Client: What surface of the target, a CENP-V/GFA domain-containing protein, does this nanobody cover?

Consultant: Mostly loops, along with the ends of a few strands, mixing nonpolar side chains, exposed backbone and some charged residues. The structures are computed rather than measured, and each substitution's effect is likewise inferred from a model.

Client: Here is the target: MMPEFPMSGGCQCGAVRYSAGGLLDNPHVCHCRMCQKATGNFFAALVGVPRAVLTWTRGTPAVFESSAGIERGFCRDCGTPLFYHRRSGGHVSITIGSFDDPGAIPLVSESSRDLAAPQLGQLGHLPFDASMEEEDPEAAARIAASSRQHPDHDTQGWHAPD

And the starting nanobody: QVQLAESGGGLVQAGGSLRLSCAASGRTESLAVMGWFRQAPGKERDFVAGINLLLGKQYYADSVKGRFTITRDNYKNTLYLQMDSLKPEDTAVYYCKGYFKRGGYISADGVWGQGTLVTVSS

Predicted structure:
């Protein structure tokens, strides 16, 4: 399947958005402890976007310098982790989950496997819990109607519901 | 198999203009994206401007938007950076970078030129 560009994405609240005019051939998972901490997850799922084709189409990320010359970007308003960036490098590693269609970006490798969370072996073997839609459809409807999550496409002048 | 050679750097007064050139040679049809980066003294290399060669779309760092223009001459396989309204903070070695096609993606590998020095005096 050939990807189509540009690909858009951004943070949960919509304050920071981007457009990627291409992707590097390196979508991957990094298991290191810094990536675990930076994303609040078992790993970070990242893909490189050349600086030459990355545009911040709304806002700009806040930045934490996690080590000398290494920047980690996130939304100051909602906290969504957006990128890892070696300042001297030619690309920015964007969190795959922040793209509007993350399913269009298949993984090709892993790094720091020796640091992987042991719980990863449980995935696919755990029982399913009932969904909110199955257990409490009225609560699910209220959550959907009051969602402050930006839609999975570009917008102009979008504001979250009050 | 692609070589990049920058030229056009030099000394210019603040408010002045320069045009940088990046001549590409070899298998230039394999290029998907080209761009300019710069490294100021004591600082790390930073993005300036880029172009998607298939779509022709240009991209600019906020610090240069409205002052710099990236263009390409397909006949000469040459990338240009027109720099207007130059400021002392634009002083840097400017590097050209090429990124190669890899299927529907861009190869994580790429090629850099050797750089050309731009000095903007106050």
């Amino acid at each position: 399947m050939m990807p189509e560009f540009p690909m858009s994405g951004g943070c949960q609240c919509g304050a920071v958005r981007y457009s990627a005019g291409g992707l590097l051939d390196n979508p991957h998972v990094c298991h290191c402890r810094m990536c675990q901490k930076a994303t609040g997850n078992f790993f970070a799922a990242l893909v490189g976007v050349p600086r030459a084709v990355l545009t911040w189409t709304r806002g700009t990320p806040a930045v934490f310098e996690s080590s000398a010359g290494i920047e980690r970007g996130f939304c100051r308003d909602c906290g969504t982790p957006l990128f890892y960036h070696r300042r001297s490098g030619g690309h920015v590693s964007i969190t795959i989950g922040s793209f509007d269609d993350p399913g269009a970006i298949p993984l090709v490798s892993e790094s720091s496997r020796d640091l992987a969370a042991p719980q990863l072996g449980q995935l696919g073997h755990l029982p399913f819990d009932a969904s909110m839609e199955e257990e409490d459809p009225e609560a699910a409807a209220r959550i959907a109607a009051s969602s402050r999550q930006h839609p999975d496409h570009d917008t102009q002048g979008w504001h979250a519901p009050d | 198999q692609v070589q990049l050679a920058e030229s056009g750097g030099g000394l210019v007064q603040a408010g002045g203009s320069l045009r940088l050139s990046c001549a590409a040679s070899g298998r230039t049809e394999s290029l998907a994206v080209m761009g300019w980066f710069r490294q100021a003294p004591g600082k790390e290399r930073d993005f300036v401007a880029g172009i998607n060669l298939l779509l022709g779309k240009q991209y600019y760092a906020d610090s240069v938007k409205g002052r710099f223009t990236i263009t390409r001459d397909n006949y000469k396989n040459t990338l240009y950076l027109q720099m207007d309204s130059l400021k002392p903070e634009d002083t840097a070695v400017y590097y050209c970078k090429g990124y190669f096609k890899r299927g529907g993606y861009i190869s994580a590998d790429g090629v850099w030129g050797q750089g050309t020095l731009v000095t903007v005096s106050s």

How do they meet?

Consultant: Numbering each chain sequentially, the binder's CDR3 lies along target G22 to D25 and reaches P50. CDR1 and CDR2 meet target G21, A52 and V53, while the framework faces R51, R87, S88 and G90. Each mutant is compared with the parent sequence, the best design so far.

Client: Predict the direction in which R to Y at position 102 shifts affinity.

Consultant: Downward; predicted affinity drops sharply. In CDR3, R102 rests against target D25 and forms a salt bridge with it, whereas tyrosine only grazes it. Binder F37 and E44 also lose target R51 and R87. The rigid ring may fit poorly here, so the missing charge need not be the cause.

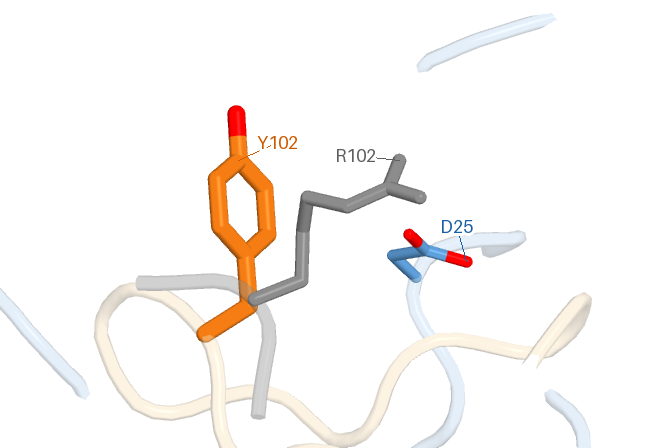
R to Y at position 102 beside target D25, with the old side chain gray, the new one orange and the target blue. Only one of the repeated predictions is pictured each time, with dashes for its possible hydrogen bonds; some don't hold up in repeat predictions, and the text doesn't count them.

Client: What's the binding outcome of A to S at position 108?

Consultant: No meaningful shift is predicted, so the parent stays. This CDR3 residue keeps its backbone hydrogen bond to target D25, and serine adds another. The same F37 and E44 contacts disappear, so their loss alone probably doesn't explain the previous decline.

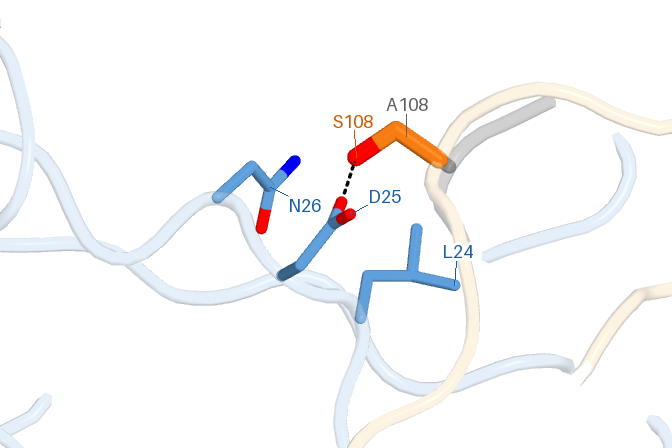
A to S at position 108, with target L24, D25 and N26.

Client: If we introduce G to I at position 103, should the binder improve?

Consultant: No, expect a steep decline. G103 in CDR3 hardly reaches target M2. Isoleucine packs against it, and binder N52 gains target V53, while those F37 and E44 contacts go again. The contacts give no clear explanation; perhaps the loop needs glycine's flexibility.

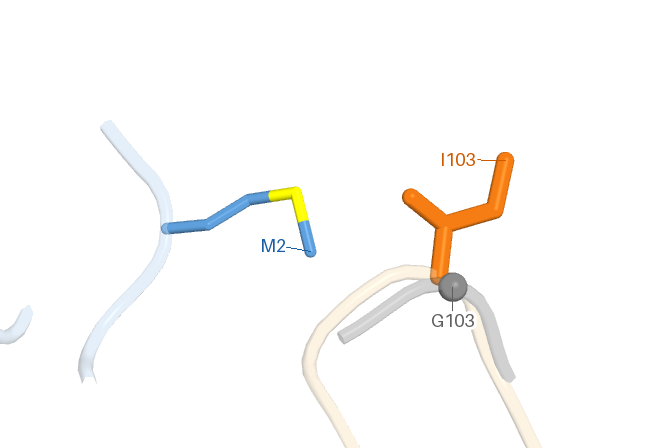
G to I at position 103, with target M2.

Client: Is R to T at position 102 harmful or helpful?

Consultant: Neither, by prediction, and the parent is unchanged. Threonine gives up the salt bridge but still sits against target D25. With the tyrosine result, this suggests that fit matters more here than positive charge.

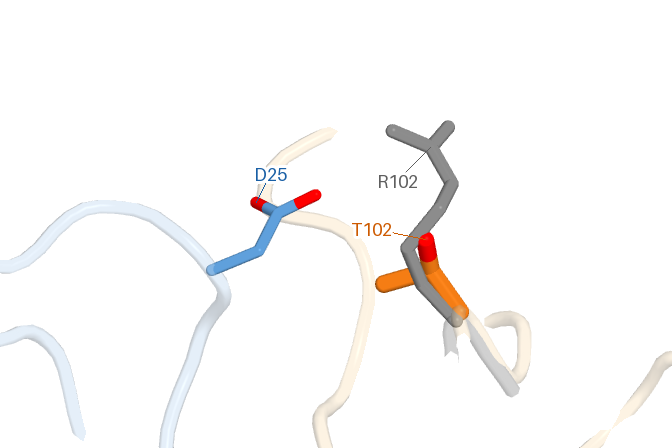
R to T at position 102, with target D25.

Client: Would G to V at position 50, plus Y to H at position 105, disrupt binding?

Consultant: Yes, predicted binding is badly disrupted, with no reliable placement of the binder. In the parent, G50 in CDR2 just brushes target A52, and Y105 in CDR3 spreads over target P3, L23, L24 and D25. Valine might crowd its surroundings, or the smaller, more polar histidine might cover that patch poorly; the two can't be separated.

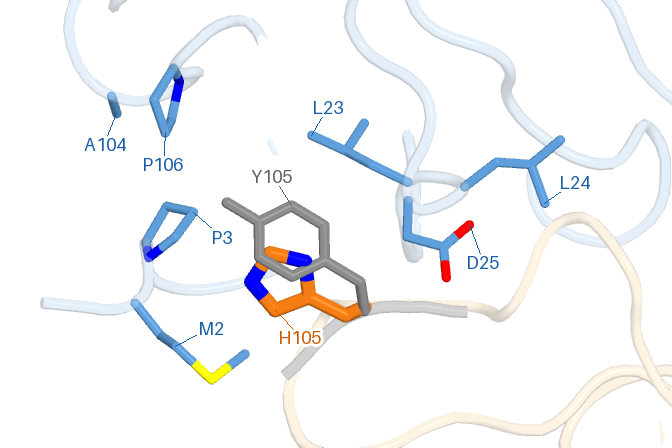
Y to H at position 105, with target residues including P3, L23, L24 and D25.

Client: Which way does affinity move with N to H at position 52 and A to W at position 108?

Consultant: Downward, and likely a long way. N52 in CDR2 hydrogen-bonds to the backbone of target G21, which histidine scarcely contacts. Tryptophan keeps the backbone bond to target D25 and adds packing on L24 and N26, while binder E44 loses packing on target R87. The missing bond or the added bulk could be responsible.

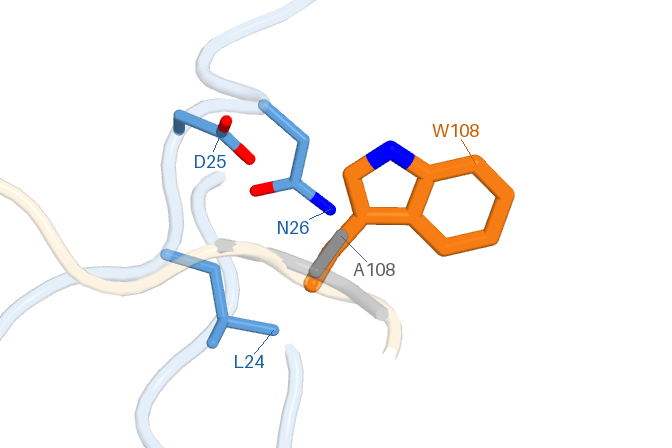
A to W at position 108, with target L24, D25 and N26.

Client: What's the outcome of Y to R at position 105?

Consultant: A predicted reduction. Arginine still lies along target L23, L24 and D25 and gains a hydrogen bond to the backbone of target A104, but it loses P3. A flat ring probably suits this largely nonpolar patch better than a flexible, charged chain.

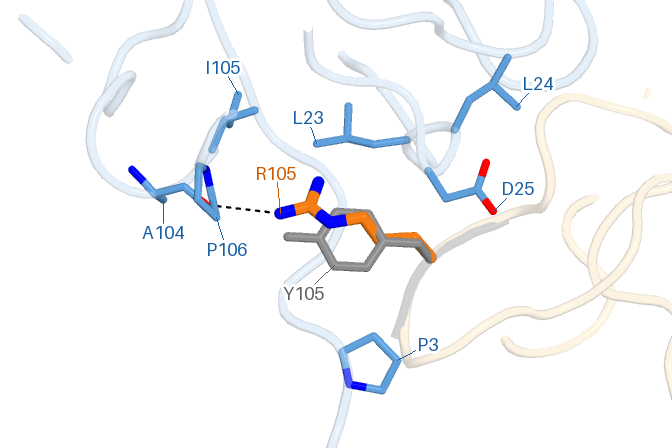
Y to R at position 105, with target residues including P3, L23, L24, D25 and A104.

Client: Should we expect improvement from V to P at position 33 with Y to F at position 105?

Consultant: No, expect a decline. V33 in CDR1 leans on target V53, while proline makes no lasting contact. Phenylalanine keeps tyrosine's partners and adds target P27. The binder shifts, with M34 gaining target A52 and F47 gaining S88, as F37 and E44 lose R51 and R87. Neither substitution can be blamed alone.

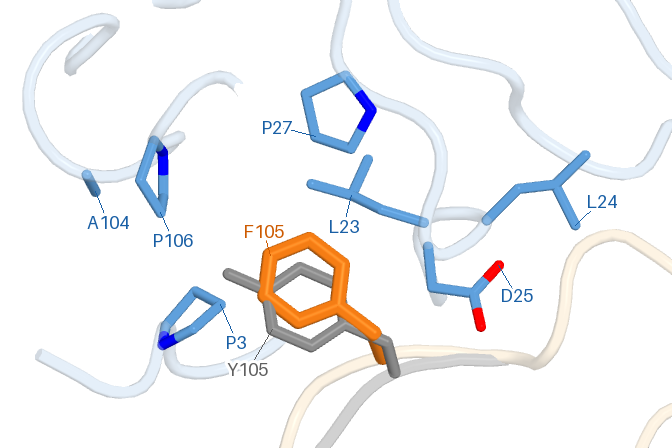
Y to F at position 105, with target residues including P3, L23, L24, D25 and P27.

Client: Does G to L at position 104 harm or help?

Consultant: It harms predicted binding. Binder G104 in CDR3 only skims target M2, P3 and F5. Leucine packs on M2 and P3, and binder Y59 gains target T55, though E44 loses packing on R87. As at 103, more contact brings no benefit, possibly because the loop prefers glycine.

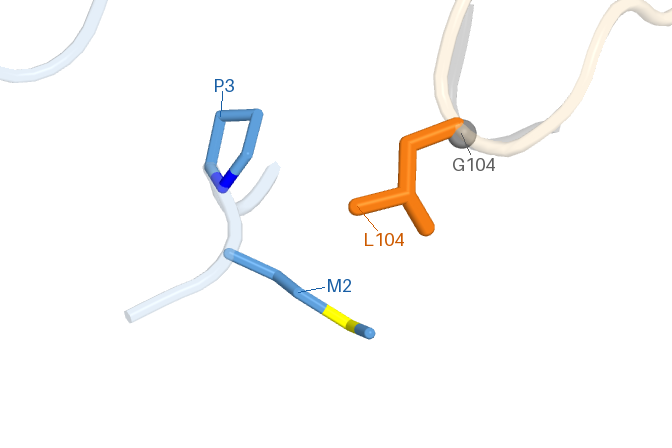
G to L at position 104, with target M2 and P3.

Client: Would I to P at position 106 disrupt binding?

Consultant: Yes, severely in the prediction, which finds no trustworthy pose. I106 in CDR3 nestles against target G22, L24 and P50, and its backbone hydrogen-bonds with that of L23 and D25. Proline lacks the amide hydrogen and restricts the backbone, which plausibly breaks this pairing.

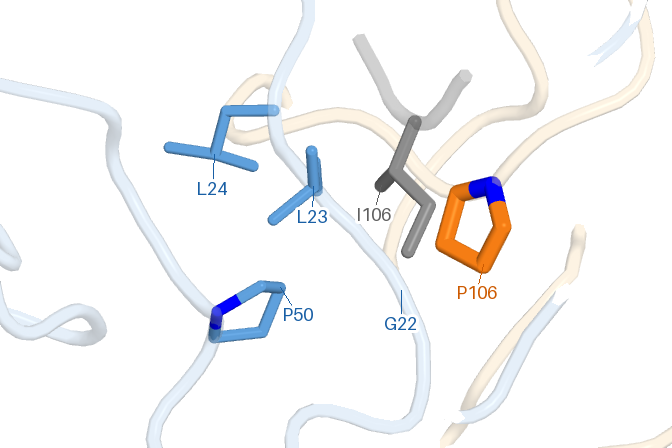
I to P at position 106, laid onto the parent's pose, with target G22, L23, L24 and P50.

Client: Predict how Y to W at position 59 shifts affinity.

Consultant: Downward; a large drop is likely. Y59 in CDR2 covers target A52 and V53, but tryptophan meets R51 instead and the binder moves. Binder D46 and F47 pick up target S88, while V33 loses V53 and F37 loses R51. The larger ring may not fit the original arrangement.

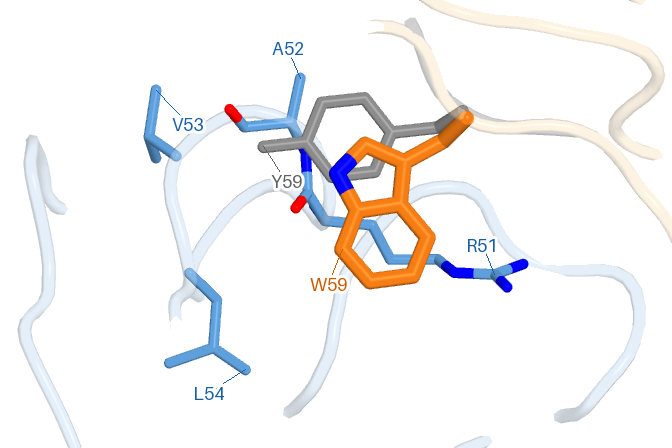
Y to W at position 59, with the old binder laid onto the new pose beside target R51, A52, V53 and L54.

Client: What comes of G to P at position 103 together with I to V at position 106?

Consultant: A large predicted reduction, and the model cannot place the binder with confidence. Proline would stiffen the loop near target M2, and valine would shorten the side chain resting on target G22, L24 and P50. Either or both could matter.

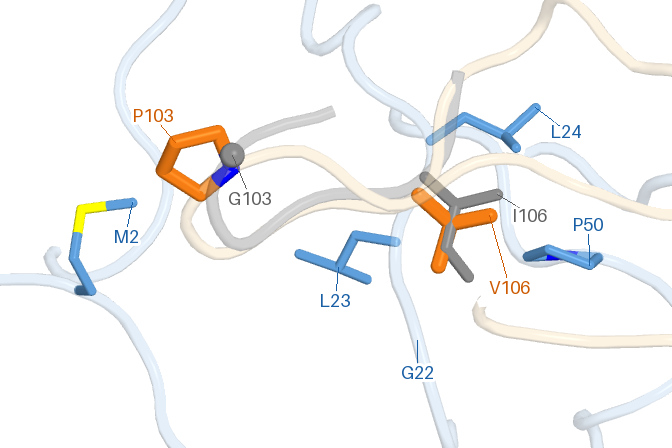
G to P at position 103 and I to V at position 106, with target M2, G22, L23, L24 and P50.

Client: With I to L at position 106 and A to G at position 108, should the binder improve?

Consultant: Yes, improvement is expected, and this becomes the parent sequence. Leucine keeps isoleucine's contacts and backbone bonds and adds packing on target L23. Glycine retains the backbone bond to target D25. Binder R45 gains target S88, while R102 loses packing on D25. Leucine's shape may fit better, or glycine may ease the loop, but the credit belongs to the pair.

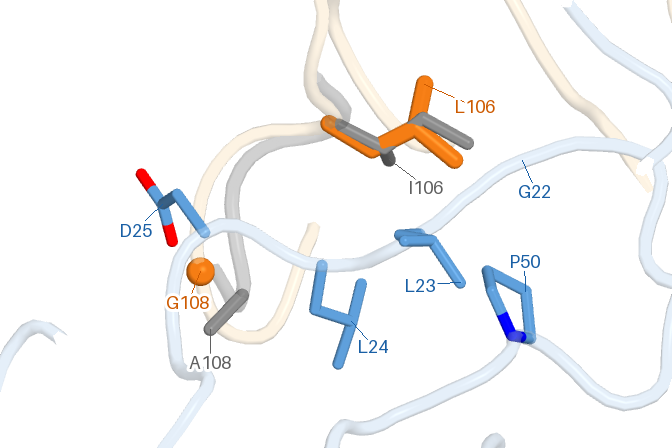
I to L at position 106 and A to G at position 108, with target G22, L23, L24, D25 and P50.

Client: Is N to F at position 52 harmful or helpful?

Consultant: Very harmful, the model suggests, with no dependable pose emerging. Phenylalanine cannot supply asparagine's hydrogen bond to the backbone of target G21. Both mutants with a ring here fare badly, consistent with a need for something small and polar.

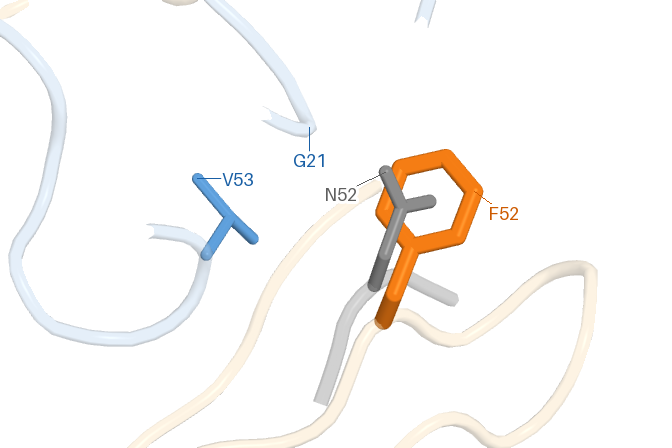
N to F at position 52, with target G21 and V53.

Client: Would Y to F at position 99 disrupt binding?

Consultant: Yes, predicted binding weakens. This CDR3 ring still packs on target L24 and P50 and now rests on G90, but the hydrogen bond to G90's backbone is gone. Since only the hydroxyl is removed, that bond probably contributes.

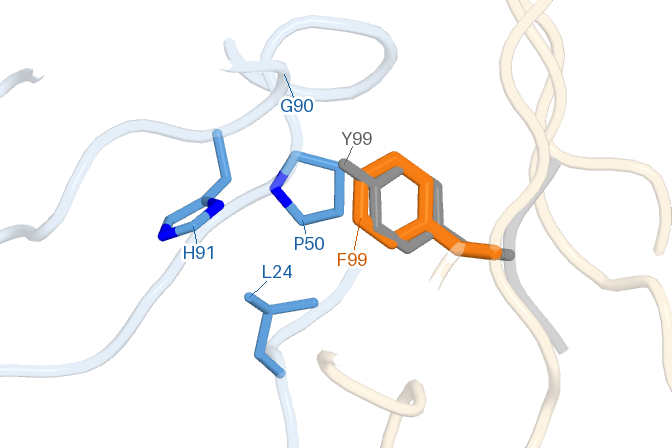
Y to F at position 99, with target L24, P50, G90 and H91.

Client: In which direction does L to K at position 106 shift affinity?

Consultant: Downward; predicted affinity falls steeply. Leucine's packing on target G22, L23, L24 and P50 vanishes along with its backbone bonds, and lysine finds no stable partner. The binder shifts, gaining contacts with target P50, G90 and H91, but D46 loses its salt bridge to R51 and Y105 loses P3 and L23. This nonpolar site seems unable to accommodate a charge.

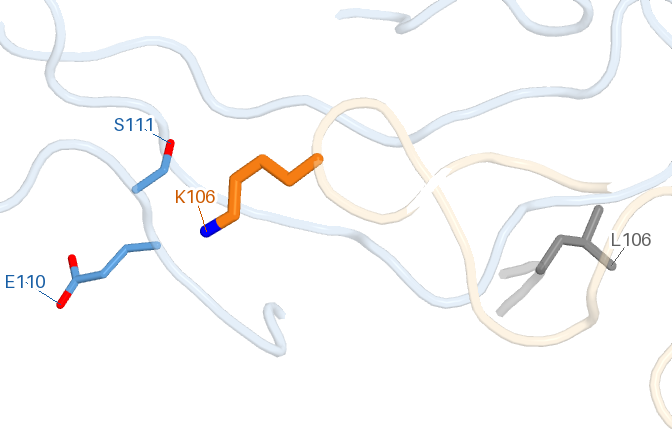
L to K at position 106, with the old binder laid onto the new pose beside target E110 and S111.

Client: What's the binding outcome of Y to L at position 59?

Consultant: A predicted improvement, so it is carried into the parent sequence. Leucine keeps target A52 and trades V53 for L54. Binder N52 now packs on V53, and R45 hydrogen-bonds to the backbone of target S88. Set beside tryptophan, this suggests a smaller nonpolar side chain lets the surfaces settle together.

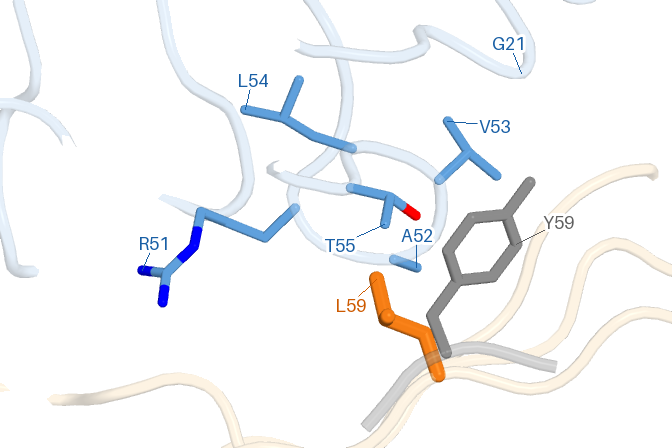
Y to L at position 59, with target residues including A52, V53 and L54.

Client: If we introduce S to E at position 107, should the binder improve?

Consultant: Yes, improvement is expected, and the parent takes this substitution too. S107 in CDR3 lightly brushes target L24 and D25, and glutamate brushes only D25. Its own contacts don't explain the gain. Binder D109 forms a hydrogen bond to target H91, so the effect may be indirect.

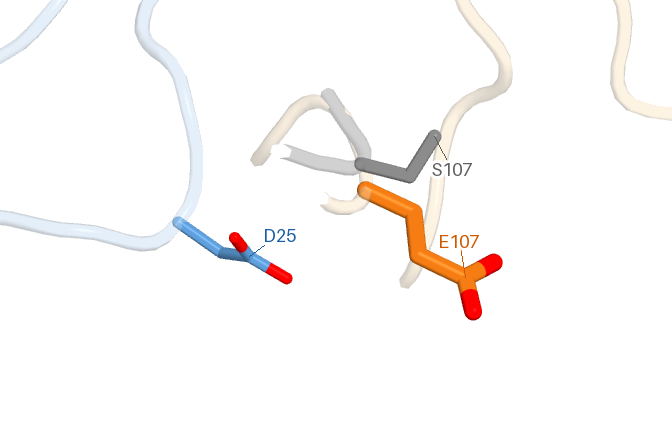
S to E at position 107, with target D25.

Client: Which design is best overall?

Consultant: The one carrying L59, L106, E107 and G108. It is predicted to bind far better than the start, with a confidently modelled interface.

Its sequence is: QVQLAESGGGLVQAGGSLRLSCAASGRTESLAVMGWFRQAPGKERDFVAGINLLLGKQLYADSVKGRFTITRDNYKNTLYLQMDSLKPEDTAVYYCKGYFKRGGYLEGDGVWGQGTLVTVSS

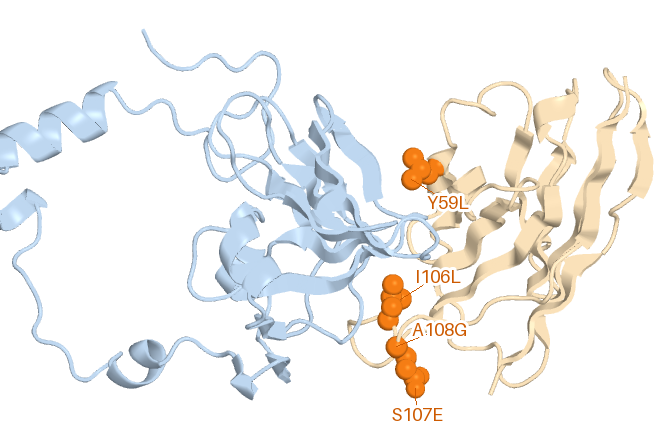
The final complex, with the target pale blue, the binder pale orange and side chains that differ from the start as orange spheres.

Client: So what does this target want from a binder?

Consultant: The predictions favor a CDR3 that pairs its backbone with target L23 and D25 and covers the nonpolar patch around L24 and P50. On the binder, that means leucine or isoleucine at 106, with tyrosine at 105 and at 99, whose hydroxyl reaches target G90. Glycine suits 103 and 104, a small residue suits 108, and glutamate is favored at 107. Position 102 accepts arginine or threonine.

Outside CDR3, they favor asparagine at 52 against target G21 and leucine at 59 near target A52. Binder V33 on target V53, and framework F37, E44, D46 and F47 around target R51, A52 and R87, fill out the modelled interface, though their individual worth is untested.

They disfavor proline or lysine at 106, arginine at 105, tyrosine at 102, tryptophan at 59, rings at 52 and bulky replacements for those loop glycines, even when these add contacts.